Mutating a minibinder against a Reichenbachiella STAS/SEC14 protein

A surface that mixes hydrophobic side chains with charged ones sets a binder two tasks: it must shield the greasy parts from water, and it must leave each nearby charge either solvated or paired. The largely helical site considered here, on a STAS/SEC14 domain-containing protein from Reichenbachiella, is such a surface.

Target sequence: MKTIHEAEDAVLEFDDVQSILVFTWKGVVSEASVTKVLTLAAKAAYMTESIHWLIDRRQLEAYDAGARIWVKTNFLNKVGKELIQKTDKIGAVMAHDPMAQVSSNVLIDLLIEQNKQIKFQEFDSPIPASNWLSGQTEEAPTPKKRRFF

Starting minibinder, 92 residues: MKKLEKAKLKKVGDKIEVTIIIKEDGKEYVRVYEFDSDGSNPKLVKAENSSPNVPESIEKLLFKMANVAFDRYLFGFEDRAQKQLQEAYARL

Predicted structure:
């Protein structure tokens, strides 16, 4: 696994053996971090036929408005087009904040609209997600609310 | 019970207004936020409550809901917004 980018609000790693892009979002994620990370992800996946995403959202609070706009205007049918078309599975770890999870899922819905072959699942923790993305499990746990009150 | 009564958007001139109405534990909270057309510069333009003491957690929640609703509108998924927000709200 290689670290491609590391900042306070965003980490991008790549497992080139399993073809898994690993995104870690923390706090309020800036437009600069989203732009940098997603551009680097598209470049890192350039040499692959198929790719998977692991999205760790446990510490996500929000994306800046500029980040969300940039994804629509610059990533989808542009910088990220080939990456999205190559995407097979997206495994997302549940955000601790349910509102942050819905916000993140808006962006995932955009990816799925552009490539309806994408398989999407949510997980309570990173290990089950990684196992599902690498094909070590047939069925990943369906994400459930883990709040006990 | 936590109920999202309304998550609605309308154009007002060059701006987008987002109305969020929730009911929580018998109390009703109404917020209207105004966004630039690109989602920037949100500001609260209306606040109504059924009781005078509003927790900061509720203020933060309502604002987060408004941002999510706006994103769903901006990206053409507004028909999914209320259901997804209600499901997330119920899990808080």
């Amino acid at each position: 696994m290689k670290t491609i980018h590391e900042a306070e609000d965003a980490v991008l790693e790549f497992d080139d053996v399993q073809s898994i892009l690993v995104f870690t979002w923390k706090g309020v994620v800036s437009e600069a971090s989203v732009t940098k990370v997603l551009t680097l992800a598209a470049k890192a996946a350039y040499m692959t036929e198929s790719i998977h995403w692991l999205i760790d959202r446990r510490q996500l609070e929000a994306y800046d408005a500029g980040a969300r706009i940039w994804v629509k205007t610059n990533f989808l049918n542009k910088v990220g087009k080939e990456l999205i078309q190559k995407t097979d599975k997206i495994g997302a770890v549940m955000a601790h904040d349910p509102m942050a999870q819905v916000s993140s899922n808006v962006l995932i819905d955009l990816l799925i609209e552009q490539n309806k072959q994408i398989k999407f699942q949510e997980f309570d923790s990173p290990i089950p997600a990684s196992n599902w993305l690498s094909g070590q499990t047939e069925e990943a746990p369906t994400p459930k609310k883990r709040r006990f009150f | 019970m936590k109920k999202l009564e309304k998550a609605k958007l309308k154009k007002v001139g060059d701006k987008i207004e987002v109305t969020i109405i929730i009911k929580e534990d018998g109390k009703e909270y109404v917020r209207v936020y105004e966004f630039d057309s690109d989602g920037s510069n949100p500001k609260l333009v209306k606040a109504e409550n059924s009781s005078p003491n509003v927790p900061e957690s509720i203020e933060k929640l309502l604002f987060k809901m408004a941002n999510v609703a706006f994103d769903r509108y901006l990206f053409g998924f507004e028909d999914r917004a209320q259901k997804q927000l209600q499901e997330a709200y119920a899990r808080l």

All structures and effects on binding described here are computed by a prediction model, not measured in a laboratory. Each variant is made from the running best, which at first is the starting design.

The first mutation is S40R, in a binder loop. Ser40 has no contacts that can be trusted, because the model cannot place the starting design on the target with confidence. With S40R, predicted binding goes up sharply. Arg40 forms a salt bridge with target Glu31, and its long side chain probably supplies a foothold that serine is too short to reach. S40R is carried forward.

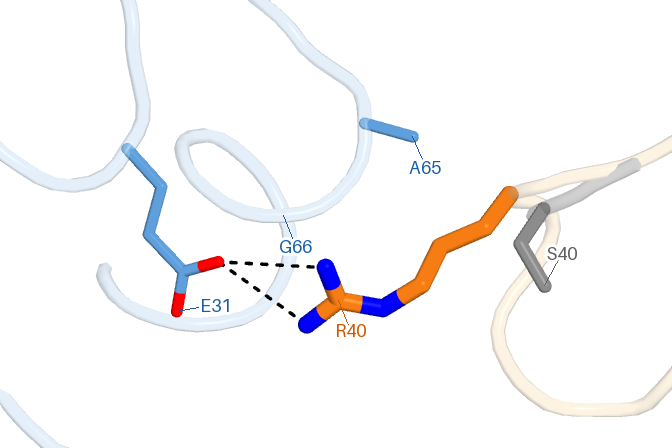
S40R, with the old side chain in gray, the new one in orange, and target Glu31, Ala65 and Gly66 in blue. Here and below, any dashes link polar atoms that lie close in one sampled model; a bond that most other predictions lack is treated as absent in the text.

R40T replaces that arginine, paired with target Glu31, with a small, branched polar residue. The predicted interface is far worse than that of the running best. The binder's placement becomes uncertain again, which suggests that threonine shares serine's lack of reach. Arg40 stays.

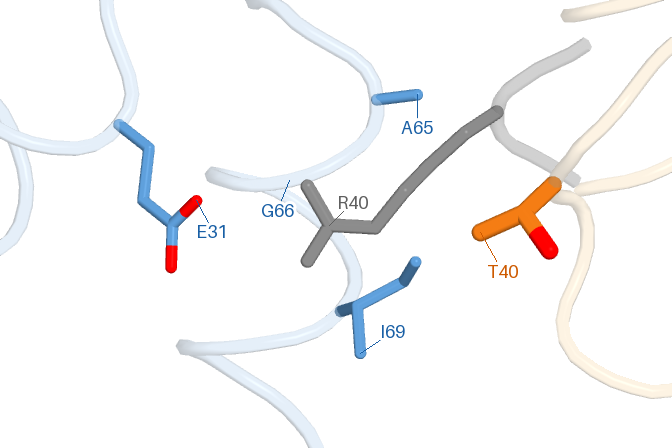
R40T beside target Glu31, Ala65, Gly66 and Ile69.

L92K changes the binder's C-terminal residue, which rests against target Pro98. In the modelled complex, this is an affinity-reducing change. Lys92 makes a salt bridge with target Asp97 in place of the proline contact. An ion pair at a chain end, probably exposed to water, seems to be worth less than the nonpolar packing it replaces. Leu92 stays.

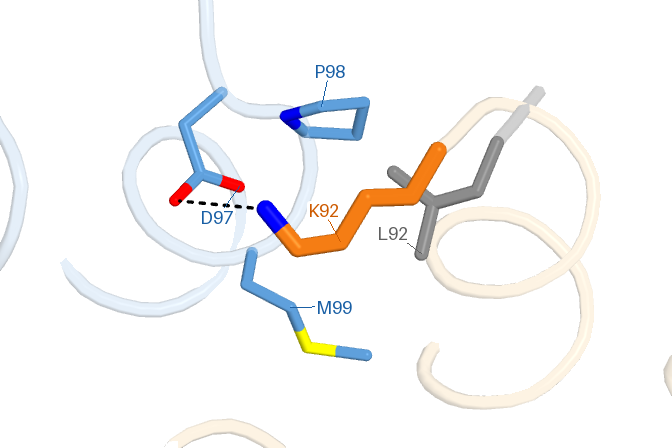
L92K beside target Asp97, Pro98 and Met99.

R80I alters the binder's second helix, where Arg80 forms salt bridges with target Asp109 and Glu113. Set against the running best, the variant is predicted to be worse. Ile80 finds no lasting partner, and binder Phe77 loses its contact with Asp109. A short hydrocarbon side chain probably has little to offer this acidic patch, and Arg80 is retained.

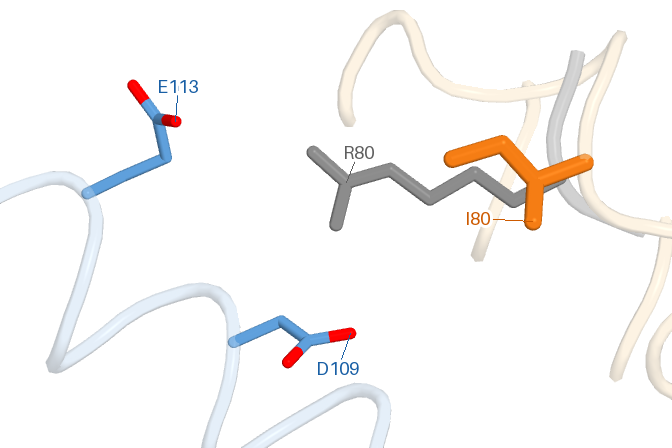
R80I beside target Asp109 and Glu113.

R72L falls in the binder's first helix, where Arg72 lies against target Val106 and pairs with target Asp109. Computed binding rises by a large margin. Leu72 keeps the Val106 contact and gives up the salt bridge. Elsewhere, binder Asp38 and Arg40 now touch target Ile69, binder Asp71 hydrogen bonds to target Ser103, and binder Arg80 lets go of target Glu113. Leucine likely suits the valine better than a charged group does, and may let the whole binder settle differently. The running best becomes S40R+R72L.

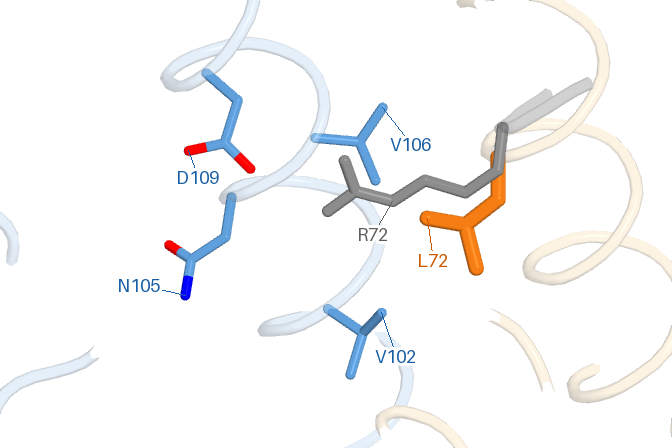
R72L beside target Val102, Asn105, Val106 and Asp109.

D38V puts a hydrophobic residue in a binder loop where Asp38 leans on target Ile69. The modelled interface is about as good as that of the running best. Val38 touches the same isoleucine, so this contact appears indifferent to charge. The mutation is not kept.

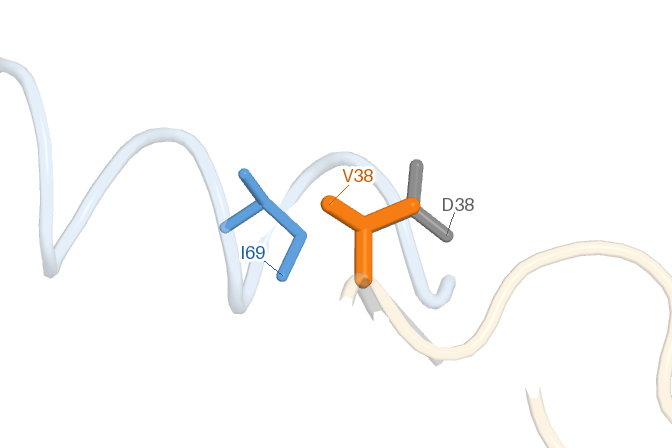
D38V beside target Ile69.

D38W swaps the same aspartate, next to target Ile69, for a large aromatic residue. The change is predicted to be roughly neutral for affinity. Trp38 covers Ile69 and extends to target Thr73, but the added surface apparently contributes little, and the mutation is dropped.

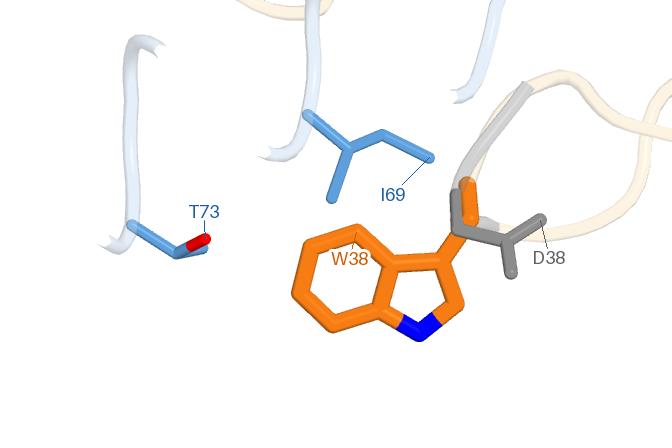
D38W beside target Ile69 and Thr73.

D38A trims the side chain that meets target Ile69 down to a methyl group. Compared with the running best, the prediction is about equivalent. Ala38 still touches Ile69, while binder Leu74 gains a contact with that residue and binder Arg40 loses its own. Neither size nor charge seems to matter much at this position, and Asp38 remains.

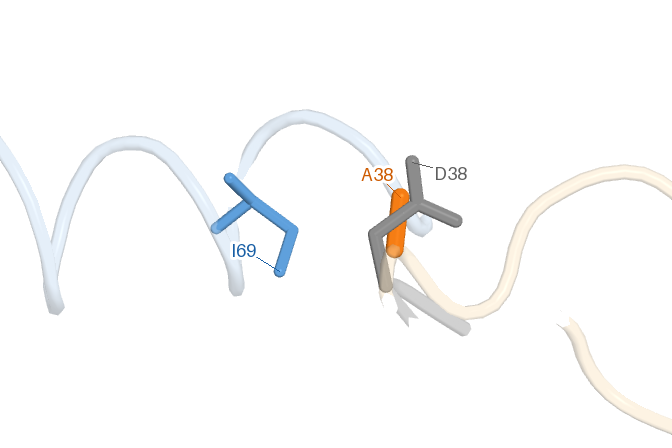
D38A beside target Ile69.

E28R reverses a charge on the binder's third strand, where Glu28 has no persistent contact with the target. Predicted binding stays about where it is. Arg28 finds no partner either, presumably because it lies too far from the interface. The running best is unchanged.

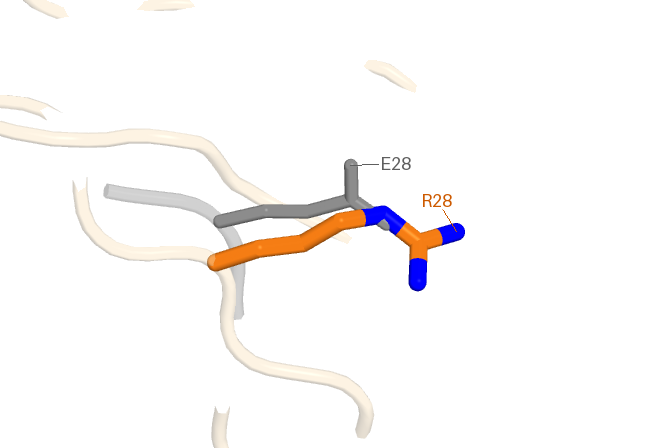
E28R, with no target residue near enough to be drawn.

R40Y exchanges binder Arg40, which now pairs with target Glu31 and lies along target Ile69, for an uncharged aromatic residue. The interface is expected to be about equal to that of the running best. Tyr40 sits against target Gly66 and Ile69, and binder Lys64 gains a hydrogen bond to the backbone of target Glu61. The salt bridge goes, as do the contacts of binder Asp38, Asp71 and Leu74 with target Ile69, Ser103 and Lys72, respectively. A long side chain that packs well can apparently do without the charge. With no clear gain, Arg40 stays.

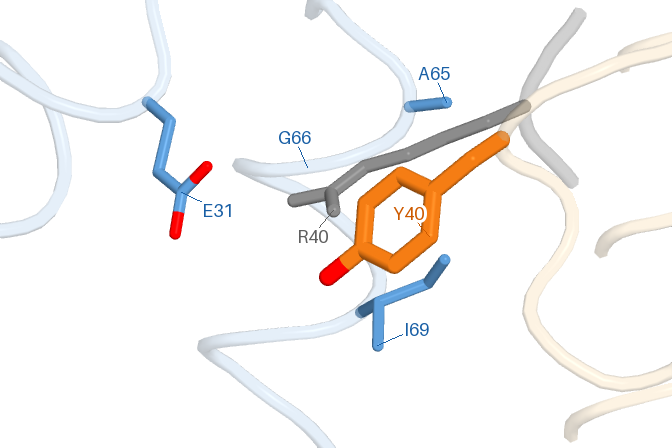
R40Y beside target Glu31, Ala65, Gly66 and Ile69.

K60R trades one basic residue for another in the binder's first helix, where Lys60 does not steadily engage the target. The model treats this as a nearly affinity-neutral change. Arg60 is also unengaged, and although binder Arg40 slips off target Ile69, that seems to cost little. Lys60 is retained.

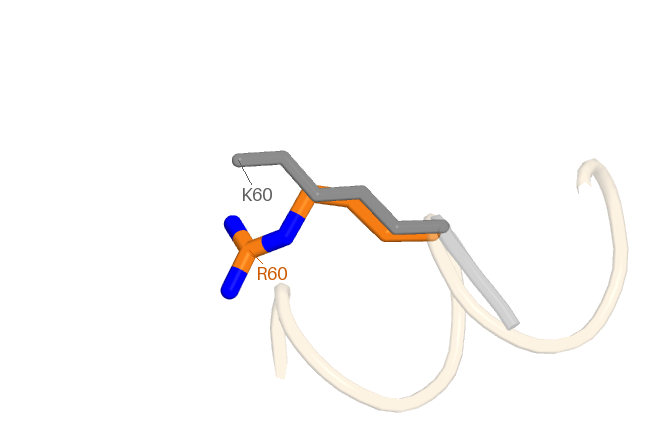
K60R, with no target residue close enough to show.

Y89K changes a residue in the binder's second helix that only grazes target Met99. Relative to the running best, the computed result is worse. Lys89 grazes Met99 too, and binder Arg40 loses its contact with target Ile69. That same loss is tolerated with K60R, so the contacts do not explain the drop. Tyr89, which may support the binder's own fold, stays.

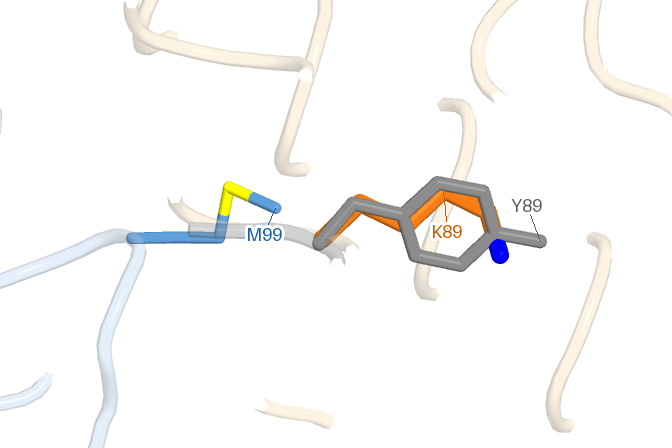
Y89K beside target Met99.

R40L places a medium-sized aliphatic residue where binder Arg40 reaches target Glu31 and Ile69. Modelled binding goes down. Leu40 settles on target Ala65 instead, binder Asp38 leaves Ile69, and binder Lys64 hydrogen bonds to the backbone of target Glu61. Leucine probably fails to make up for the salt bridge because it cannot reach as far as tyrosine. The mutation is discarded.

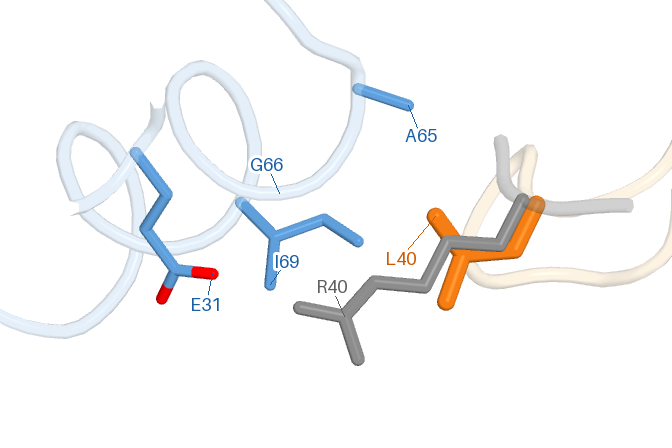
R40L beside target Glu31, Ala65, Gly66 and Ile69.

R40T comes up again, now with Leu72 in the binder and Arg40 touching target Glu31 and Ile69. The predicted interface is worse than that of the running best, though the drop is milder than before. Thr40 only brushes target Ala65, again consistent with too little reach. Leu72 may make the binder less dependent on this loop, but Arg40 is still kept.

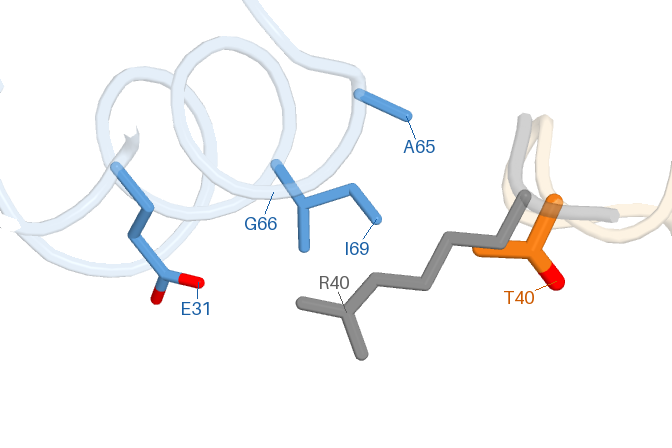
R40T in the Leu72 background, beside target Glu31, Ala65, Gly66 and Ile69.

L74D introduces an acid into the binder's first helix, where Leu74 packs against target Arg68 and Lys72 and its backbone hydrogen bonds to that lysine. For the modelled complex, this is a strongly affinity-enhancing change. Asp74 itself holds no stable contact, but the interface shifts around it. Binder Arg40 and Pro42 gain packing with target Gly66 and Ala65, respectively, and binder Lys64 bonds to the backbone of target Glu61. Binder Asp38, Asp71 and Leu85 part from target Ile69, Ser103 and Met99, respectively. An acid may be favorable near the target's basic residues, or removing the leucine may allow a better seating, but the contacts do not settle which. The running best becomes S40R+R72L+L74D.

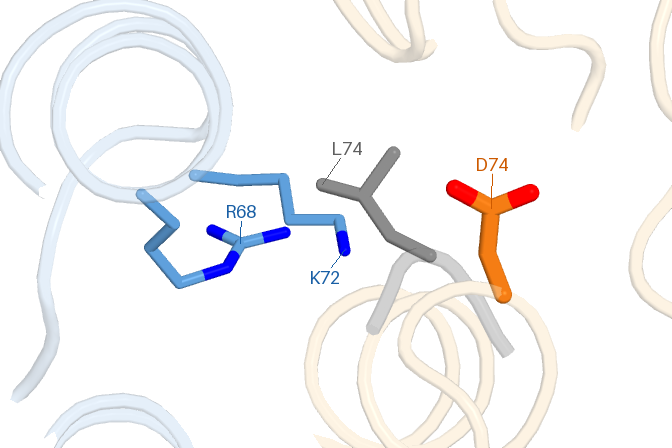
L74D beside target Arg68 and Lys72.

F75Y adds a hydroxyl to a ring in the binder's first helix that nestles among target Ile69, Lys72, Val106 and Leu110. Against the running best, the prediction comes out worse. Tyr75 hydrogen bonds to the backbone of target Arg68 but leaves Ile69, and binder Asp74 gains a salt bridge with Lys72. Binder Arg40 and Pro42 lose their contacts with target Gly66 and Ala65, and the backbone of binder Asn67 loses its hydrogen bond to Arg68. Accommodating a polar group in this mostly nonpolar pocket probably disturbs the surrounding fit. Phe75 stays.

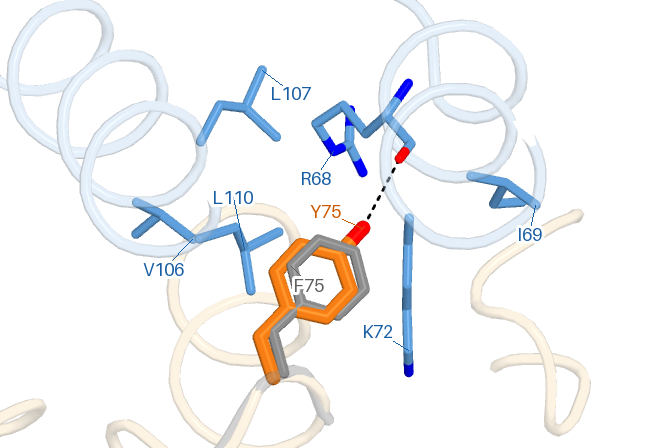
F75Y among target Arg68, Ile69, Lys72, Val106, Leu107 and Leu110.

The best design overall is S40R+R72L+L74D, which has a confidently modelled interface and is predicted to bind far better than the start.

Final sequence: MKKLEKAKLKKVGDKIEVTIIIKEDGKEYVRVYEFDSDGRNPKLVKAENSSPNVPESIEKLLFKMANVAFDLYDFGFEDRAQKQLQEAYARL

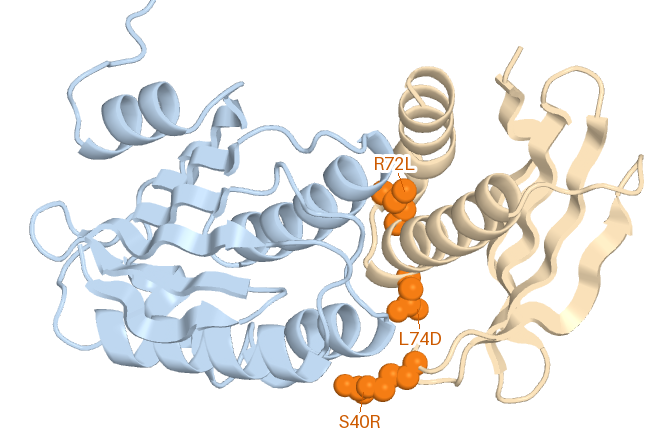
The final complex, with the target in pale blue, the binder in pale orange and the side chains of S40R+R72L+L74D as orange spheres.

The predictions favor a binder that covers the target's hydrophobic helical surface with nonpolar side chains. Binder Leu72, Phe75 and Phe77 gather around target Val106, binder Met65 and Val68 cover target Met99, and binder Ala88 and Leu92 meet target Pro98. Of these positions, only 72, 75 and 92 are tested, and each does better with the less polar residue.

Around that core, the model pairs binder Arg80 with target Asp109, a position where isoleucine does worse. It also pairs binder Lys64 with target Asp97 and binder Asp71 with target Arg68, though neither is varied. Binder position 40 favors a long side chain, arginine or tyrosine, that reaches target Gly66 and Ile69. Position 74 favors aspartate over leucine, and position 89 tyrosine over lysine, for reasons their direct contacts leave open, while positions 28, 38 and 60 are indifferent to the mutations tried. The predictions disfavor shorter residues at binder position 40, a hydroxyl on the ring at 75, and giving up leucine at 72 or 92 for the sake of a salt bridge.